A glutamate in a loop of YodD, an uncharacterized protein from Escherichia coli O6:H1, sits between a phenylalanine and a leucine, at a site where acidic and hydrophobic side chains lie close together. YodD is the target here, and the binder is an antibody Fv. All structures and binding outcomes below come from computer prediction, not from measurement.

Target sequence: MKTAKEYSDTAKREVSVDVDALLAAINEISESEVHRSQNDSEHVSVDGREYHTWRELADAFELDIHDFSVSEVNR

Starting design: VH: EVQLVQSGAEVKKPGSSVKVSCKASGYTFLKGKLHWVRQAPGQGLEWIGEIQPVIGITNYNQKFKDRATLTVDKSTSTAYMELSSLRSEDTAVYYCARLPGEYYTKPDNHIWGQGTLVTVSS VL: DIQMTQSPSSVSASVGDRVTITCKASQGISNYLAWYQQKPGKSPKLLIYAANNLQSGVPSRFSDSGSGTDFTLTISSLQPEDFATYFCQQYYSRTTTFGGGTKVEIK

The predicted pose of the binder on its target:
């Protein structure tokens, strides 16, 4: 399991993010958008798009990094 | 056109359960959380909980944690809220909604369902 | 939970009046505040999010001021369609909460 630390403004601390789970969710969302689209199945590649943090990537897919946190004690 | 369409009004006896549906259309259902909020007659808004459809993770208001269950059916783009052990004070209009959160949600996706009246009476 | 104390509970006003509604959070919520309008028999309608961002299609007579714990919704010149109940919402915590509401009634 790959993890990354991201700062949470509302928790006022770093959150350990399960990167593999986040990427799996992103892939599922991308496939769902392709199935909705009438365009040929070209899902948006992250090639040529730069995300400087895992939070920026999650935000682009409207995902809350707290839902992918490996630490749930402070829920 | 982004829409949340809820199931029809229900009349329930105390001690029973109710399951309200919320069908989403016009946006990617797996994206972003769906919230449930209720409003008793003449009262304010009370948050029940939220669910993220892609992974099924839920967060509940502590008041409802023992009685409320939020689920989704990804194949029909439909969310469900079940409330068990109903009492007369659970009489309310129940809404599903896409609300602002710490995470990004596109402004035109901040929408509410039309509401479902649940009446609990003997 | 973060409690939202909204005041007044009601106000009687005439068309053209300036109406102010306040919400006070029990702790700092940065700018994670939204305002809603609700008419009888209807679902709430988002007016303002992130404290000072006007939702598309909402008239400019609606504005918010404040930050942290104290927020004020202002209707600069009340119109007939503005007679409704208004709610604030904090979304700073995952347990989102709403103010008790303010009913704006015709005088």
């Amino acid at each position: 399991m790959k993890t990354a630390k991201e700062y949470s403004d509302t928790a006022k601390r770093e959150v350990s993010v399960d990167v593999d789970a986040l990427l799996a969710a992103i892939n599922e969302i991308s496939e769902s958008e392709v199935h909705r689209s009438q365009n040929d199945s070209e899902h948006v590649s992250v090639d040529g798009r730069e995300y400087h943090t895992w939070r920026e990537l999650a935000d682009a897919f409207e995902l809350d990094i707290h839902d992918f946190s490996v630490s749930e004690v402070n829920r | 056109e982004v829409q949340l369409v809820q199931s029809g009004a229900e009349v329930k006896k105390p001690g029973s359960s109710v399951k309200v549906s919320c069908k989403a259309s016009g946006y990617t259902f797996l994206k972003g959380k769906l919230h449930w909020v209720r409003q008793a007659p003449g009262q304010g808004l009370e948050w029940i909980g939220e669910i993220q459809p892609v992974i099924g993770i839920t967060n509940y208001n502590q008041k409802f944690k023992d009685r409320a269950t939020l689920t989704v059916d990804k194949s029909t783009s439909t969310a469900y809220m079940e409330l068990s052990s109903l009492r007369s004070e659970d009489t309310a209009v129940y809404y599903c909604a896409r609300l602002p959160g710490e995470y990004y949600t596109k402004p035109d996706n901040h929408i509410w369902g039309q509401g479902t009246l649940v009446t609990v009476s003997s | 939970d973060i409690q939202m104390t909204q005041s007044p509970s009601s106000v009687s006003a005439s068309v053209g009046d300036r109406v102010t509604i306040t919400c006070k959070a029990s702790q700092g919520i940065s700018n994670y505040l939204a305002w809603y309008q609700q008419k009888p028999g209807k679902s709430p309608k988002l007016l303002i999010y992130a404290a000072n961002n006007l939702q598309s299609g909402v008239p400019s007579r609606f504005s918010d001021s404040g930050s942290g714990t104290d927020f004020t919704l202002t209707i600069s010149s009340l119109q007939p369609e503005d007679f409704a109940t208004y709610f604030c919402q904090q979304y700073y915590s995952r347990t989102t909460t709403f103010g008790g509401g303010t009913k704006v009634e015709i005088k």

Binder residues are marked heavy or light, and numbering is sequential along each chain, not by an antibody scheme.

That glutamate is target E62. At the start it forms a salt bridge with heavy R98 and a backbone hydrogen bond with heavy G32. CDR-H1 and CDR-H2 cover target A25, I29, F61 and F68, while heavy K33 pairs with target D64 and D67. CDR-H3 and the light chain reach target T10.

## Step 1: heavy 33 and 55

Heavy K33→M/I55→F leaves predicted binding about the same. In CDR-H1, methionine gives up the lysine's salt bridges to target D64 and D67 and finds no lasting partner. In CDR-H2, phenylalanine keeps contact with target F68 and trades target D67 for A25. Hydrophobic packing may offset the lost charge pairs, or neither change may matter much. The starting design remains the running best.

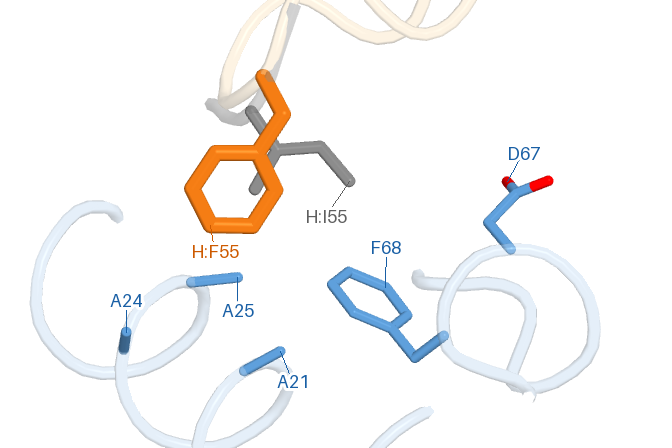
Heavy I55→F, with the old side chain in gray, the new one in orange, and target residues including A25, D67 and F68 in blue. The close-ups each come from a single predicted structure, whose polar contacts are dashed; the description keeps to bonds found in a majority of the models.

## Step 2: heavy 102 and 105

The predicted effect of heavy E102→K/T105→D, both in CDR-H3, is neutral. The original glutamate hydrogen-bonds to target T10 and pairs with target R55, but lies near the like charge of target D64. The threonine only grazes target E62. Neither new side chain is placed reliably, so the contacts cannot explain the result, and the pair is dropped.

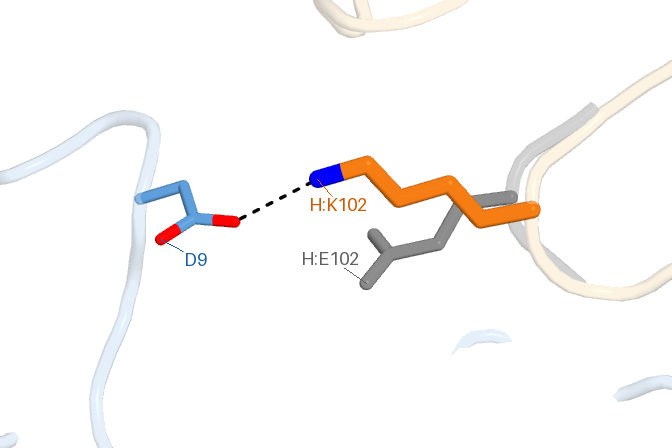
Heavy E102→K near target D9, with the old binder laid onto the new pose.

## Step 3: light 94

Light R94→K makes no appreciable difference to predicted binding. The CDR-L3 arginine rests against target H66 and forms a salt bridge with target D67. Lysine preserves the charge, but its position is too uncertain to tell whether the bridge survives. Arginine stays.

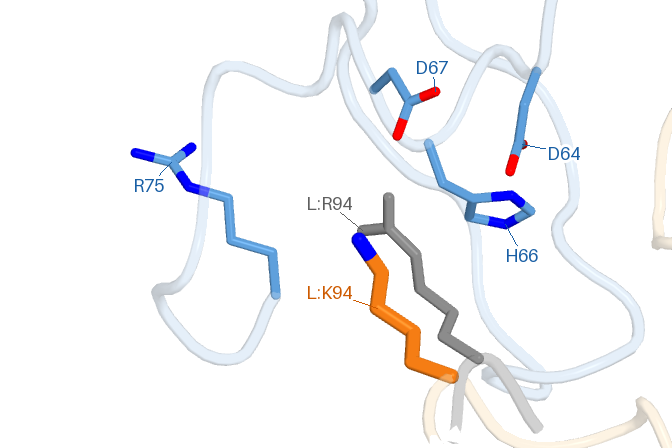
Light R94→K with target D64, H66, D67 and R75.

## Step 4: heavy 28 and 55

Heavy T28→M/I55→F is computed to be neutral. In CDR-H1, the threonine's hydrogen bond to target E33 gives way to methionine lying along target S32, E33 and R36. Heavy F55 again leaves target D67, this time touching target A24, A25 and F68. The larger ring shows no net benefit here or in step 1, and neither mutation is kept.

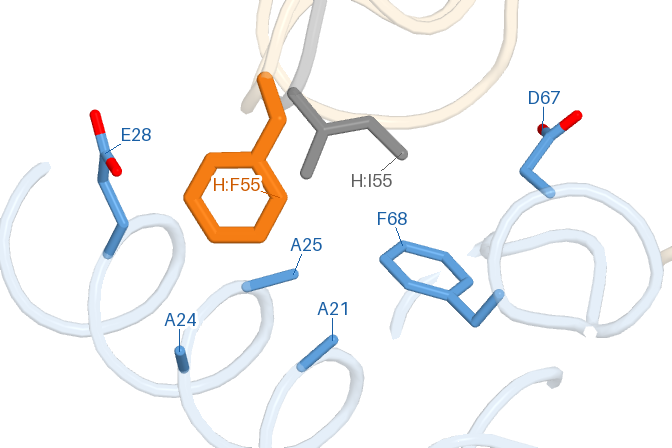
Heavy I55→F among target residues including A24, A25, D67 and F68.

## Step 5: heavy 30, 31, 33 and 55

With heavy L30→H/K31→R/K33→R/I55→L, predicted binding is essentially unchanged. The original leucine and isoleucine cover target I29 and F68, respectively, and the lysines pair with target E33, D64 and D67. Arginines retain the positive charge, but the placement of all the new residues is uncertain, leaving no structural explanation. The set is not adopted.

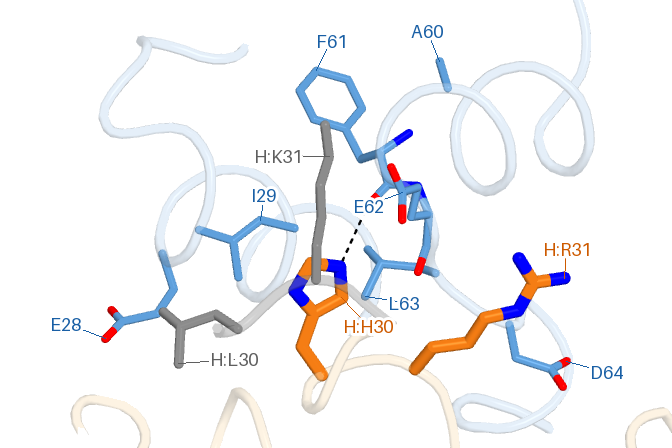
Heavy L30→H/K31→R with target residues including E28, I29, F61 and E62.

## Step 6: heavy 28 and 102

Heavy T28→N/E102→P is computed to be favorable and becomes the running best. Asparagine exchanges the threonine's hydrogen bond to target E33 for bonds to target S32 and the backbone of target I29. Proline still touches target T10, although the hydrogen bond to it and the salt bridge to target R55 are gone.

Proline also removes a negative charge near target D64 and may stiffen CDR-H3. Less repulsion and the new hydrogen bonds are both plausible reasons, but neither mutation is tested alone.

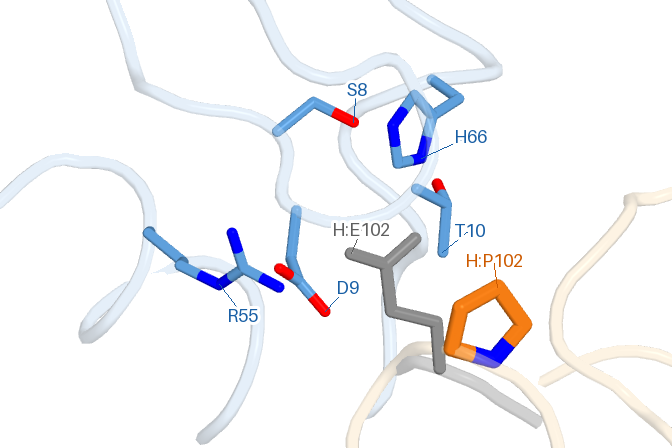
Heavy E102→P with target S8, D9, T10, R55 and H66.

## Step 7: heavy 31 and 110, light 31 and 52

Heavy K31→I/H110→K with light N31→K/N52→G has a neutral predicted effect. Heavy I31 stays against target I29 and E62 but loses contact with target F61 and the salt bridge to target E33. In CDR-H3, heavy K110 pairs with target E62, where histidine had no stable contact. The light positions stay off the target. One salt bridge may simply compensate for the other, and the step 6 design is retained.

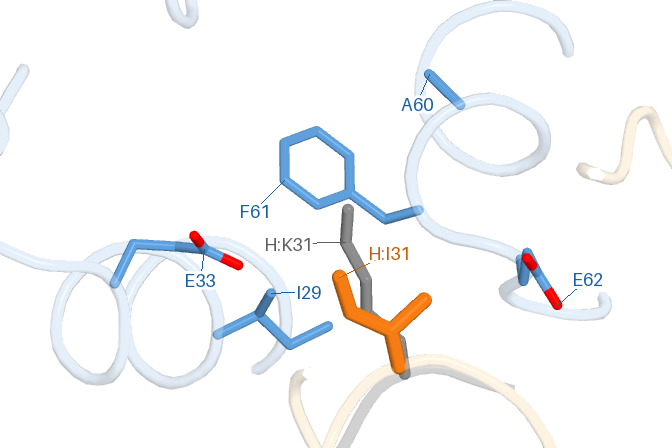
Heavy K31→I with target I29, E33, A60, F61 and E62.

## Step 8: light 95

Predicted binding is weaker with light T95→S. Neither threonine nor serine at this CDR-L3 position holds a contact with the target. The losses appear in CDR-H1, where heavy N28 lets go of target S32 and E33, and heavy K31 loses its bridge to target E33. Any effect of the missing methyl group is presumably indirect, and the contacts do not show how it arises. Threonine stays.

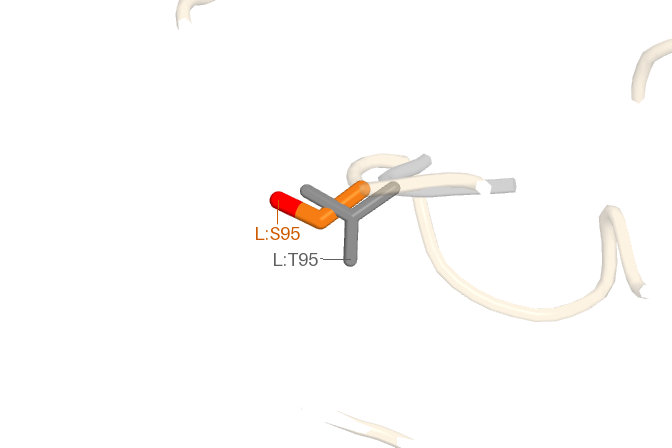
Light T95→S, with no target residue close enough to be drawn.

## Step 9: heavy 52, 57 and 109, light 52

Heavy Q52→L/I57→L/N109→I with light N52→G leaves predicted binding level with the running best. In CDR-H2, heavy L52 settles against target L63 and F68, where glutamine made only glancing contacts, and heavy L57 meets target D67 as isoleucine did. Heavy I109 loses a faint contact with target E62, and light 52 remains unengaged. Elsewhere heavy L30 leaves target I29, which may offset the added packing. None is carried forward.

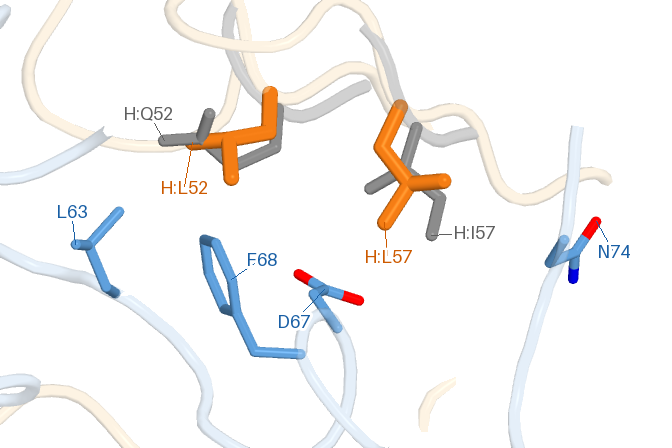
Heavy Q52→L/I57→L with target L63, D67, F68 and N74.

## Step 10: heavy 56 and 106

Heavy G56→E/K106→N is computed to be neither favorable nor unfavorable. Heavy 56, in CDR-H2, has no persistent target contact before or after. In CDR-H3, heavy N106 hydrogen-bonds through its backbone to target E62, which the lysine only brushed, and heavy Y103 gains contact with target E62 and L63. Added contacts do not guarantee a better prediction, and the pair is set aside.

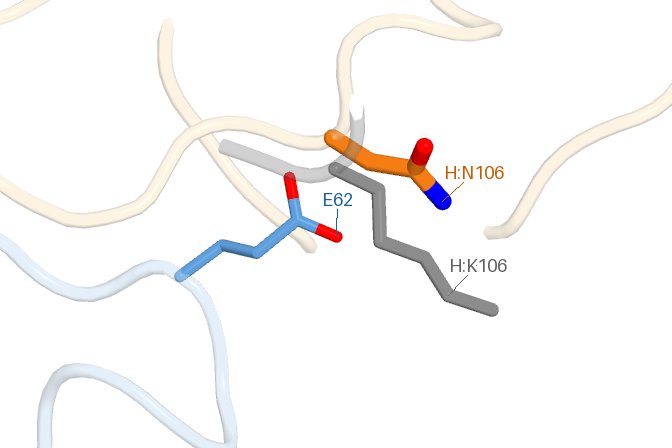
Heavy K106→N beside target E62.

## Step 11: heavy 31, 33 and 110, light 55

With heavy K31→I/K33→Y/H110→K and light Q55→A, predicted binding is stronger, and all four enter the running best. In place of the lysine's salt bridges, heavy Y33 lies across target L63, D64 and D67, hydrogen-bonding to the D64 backbone and to D67. Heavy I31 gives up the bridge to target E33 but covers target I29, F61 and E62. Heavy K110 pairs with target E62, and heavy G32 gains a backbone bond to target F61. Light 55, in CDR-L2, stays clear of the target.

The same mutations at heavy 31 and 110 were part of the neutral step 7. This points toward the tyrosine, whose ring and hydroxyl suit a mixed hydrophobic and acidic surface, although the light mutations also differ between the steps.

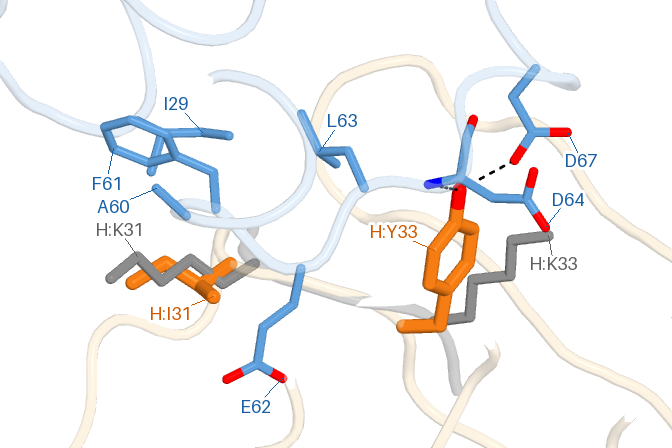
Heavy K31→I/K33→Y with target residues including I29, F61, L63, D64 and D67.

## Step 12: heavy 102

Heavy P102→R produces no clear change in predicted binding. Proline simply rests on target T10, whereas arginine adds a hydrogen bond to it and a salt bridge to target D64. Meanwhile heavy Y103 and Y104 lose contact with target D64 and D59, respectively. The new polar contacts may be paid for in aromatic packing, and proline stays.

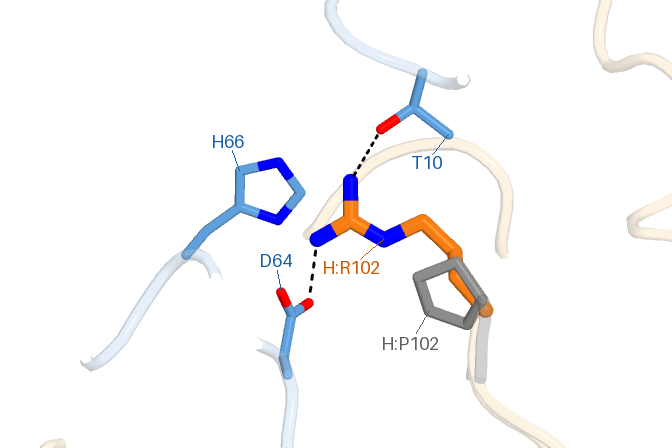
Heavy P102→R with target T10, D64 and H66.

## Step 13: heavy 101

The predicted effect of heavy G101→V is positive, and valine joins the running best. Neither residue makes a sustained target contact, but the neighbors in CDR-H3 shift. Heavy P102 reaches target D9, heavy Y103 trades target D59 for L63, and heavy Y104 meets target E62. Light Y32 and Y92 come away from target T10. Valine allows fewer backbone conformations than glycine, so it may favor a loop shape that fits this surface.

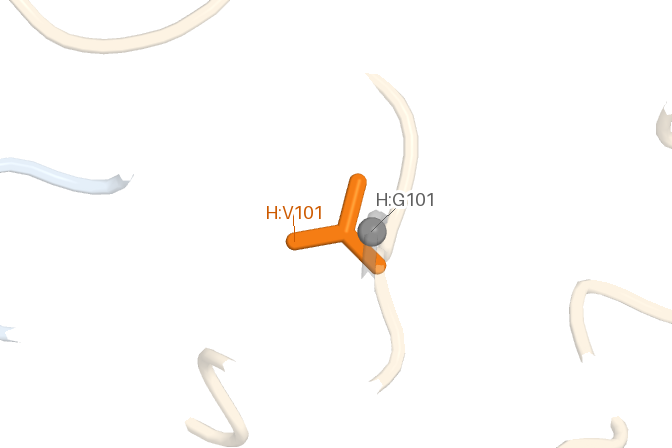
Heavy G101→V, with no target residue near enough to show.

## Step 14: heavy 57

Predicted binding holds about steady with heavy I57→N. Isoleucine sits against target D67, while asparagine hardly reaches it. Small rearrangements follow elsewhere, including the loss of contact between heavy I31 and target I29. Together with the leucine of step 9, this suggests a fairly tolerant position. The running best keeps isoleucine.

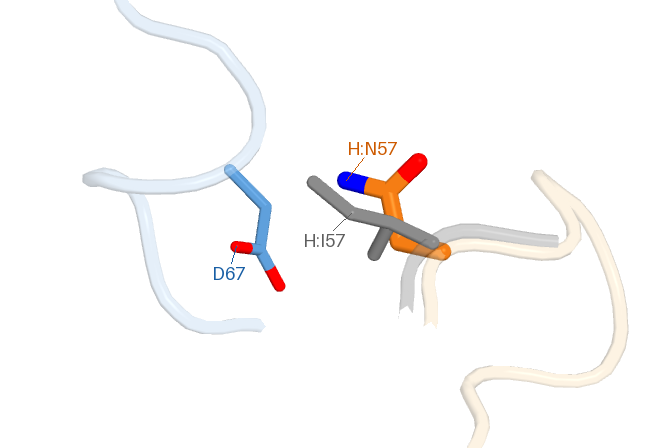
Heavy I57→N beside target D67.

## Step 15: heavy 31 and 110

Heavy I31→R/K110→Y is computed to be unfavorable. Arginine retains the isoleucine's contacts and adds a hydrogen bond to the backbone of target A60 and a salt bridge to target E62. Tyrosine loses the lysine's bridge to that glutamate and makes no stable contact. Heavy Y103 and N109 also release target E62, and the backbone bond between heavy G32 and target F61 disappears. A bridge from CDR-H1 apparently cannot replace this network, though either mutation could be responsible. Both are discarded.

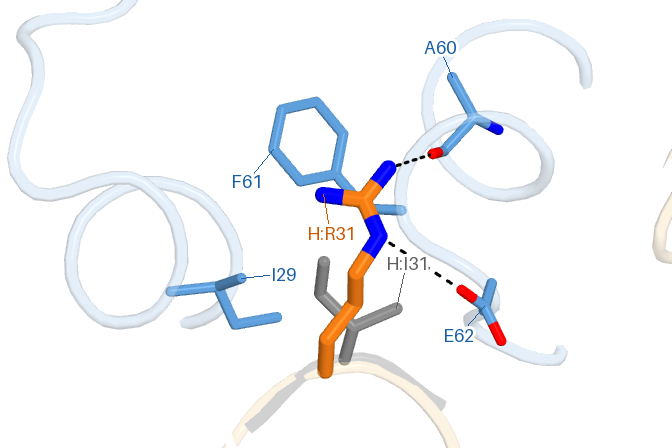
Heavy I31→R with target I29, A60, F61 and E62.

## Step 16: heavy 28, 32, 103 and 104

With heavy N28→I/G32→N/Y103→V/Y104→R, predicted binding is far weaker. In the running best, heavy N28 and G32 hydrogen-bond to the target backbone at I29 and F61. Heavy Y103 spans target T10, E62, L63 and D64, and heavy Y104 leans on target E62. None of the replacements can be positioned with confidence. Lost aromatic surface and crowding at the former glycine are plausible causes that cannot be separated, and the set is rejected.

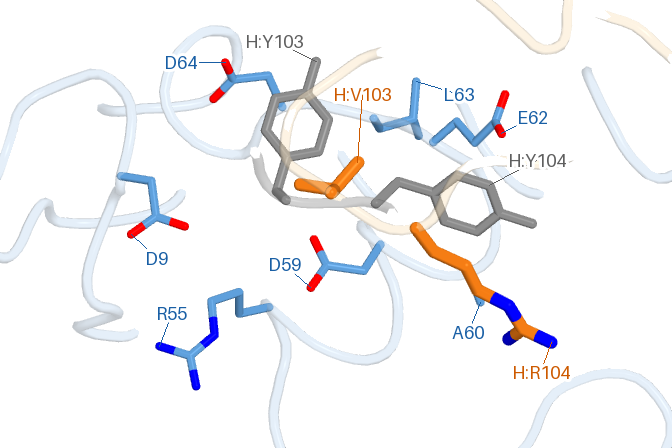
Heavy Y103→V/Y104→R with target residues including D59, E62, L63 and D64.

## Step 17: heavy 28 and 33, light 55 and 92

Heavy N28→I/Y33→K with light A55→Q/Y92→D has a negative predicted effect. Heavy I28 touches target E33 but loses the bond to the backbone of target I29. Heavy K33 restores salt bridges to target D64 and D67 at the expense of the tyrosine's packing and hydrogen bonds. Light D92 replaces packing against target K12 with a salt bridge, and light 55 remains out of contact.

Heavy I31 and G32 also lose target F61, and heavy Q52 loses target L63. This fits the idea that tyrosine supports the surrounding contacts, without isolating its role. The running best is unchanged.

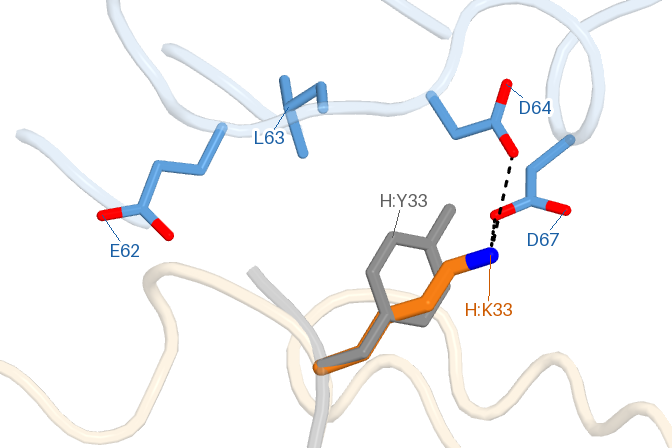
Heavy Y33→K with target E62, L63, D64 and D67.

## The final design

The overall best is the step 13 design, carrying heavy T28→N/K31→I/K33→Y/G101→V/E102→P/H110→K and light Q55→A. Its predicted binding is far stronger than that of the start, and its modelled interface is moderately confident.

Final design: VH: EVQLVQSGAEVKKPGSSVKVSCKASGYNFLIGYLHWVRQAPGQGLEWIGEIQPVIGITNYNQKFKDRATLTVDKSTSTAYMELSSLRSEDTAVYYCARLPVPYYTKPDNKIWGQGTLVTVSS VL: DIQMTQSPSSVSASVGDRVTITCKASQGISNYLAWYQQKPGKSPKLLIYAANNLASGVPSRFSDSGSGTDFTLTISSLQPEDFATYFCQQYYSRTTTFGGGTKVEIK

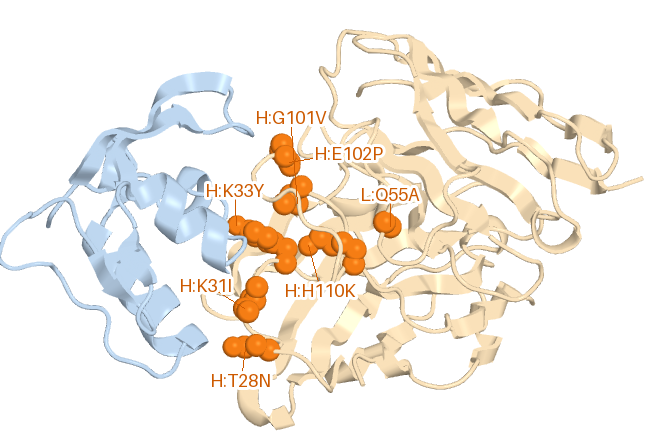
The final complex, with the target in pale blue, the binder in pale orange, and side chains that differ from the start as orange spheres.

## What YodD wants from a binder

The predictions favor a heavy chain that grips target F61 through D64 with both packing and hydrogen bonds. The preferred combination has tyrosine at heavy 33, glycine at heavy 32 against the target backbone, and tyrosines at heavy 103 and 104. Target E62 takes positive partners at heavy 98 and 110 and a hydrogen bond from heavy N109. Aliphatic side chains at heavy 30, 31, 54 and 55 cover target A25, I29, F61 and F68, with asparagine at heavy 28 bonding alongside. Valine is favored over glycine at heavy 101, probably for loop shape, while heavy 102 accepts proline or arginine.

The predictions argue against replacing heavy N28, G32, Y103 and Y104 together, shifting the target E62 salt bridge from heavy 110 to heavy 31, or trimming light T95 to serine. Although the site is acidic, they give no general reward for adding positive charge, and they favor keeping aromatic packing and backbone hydrogen bonds over trading them for salt bridges.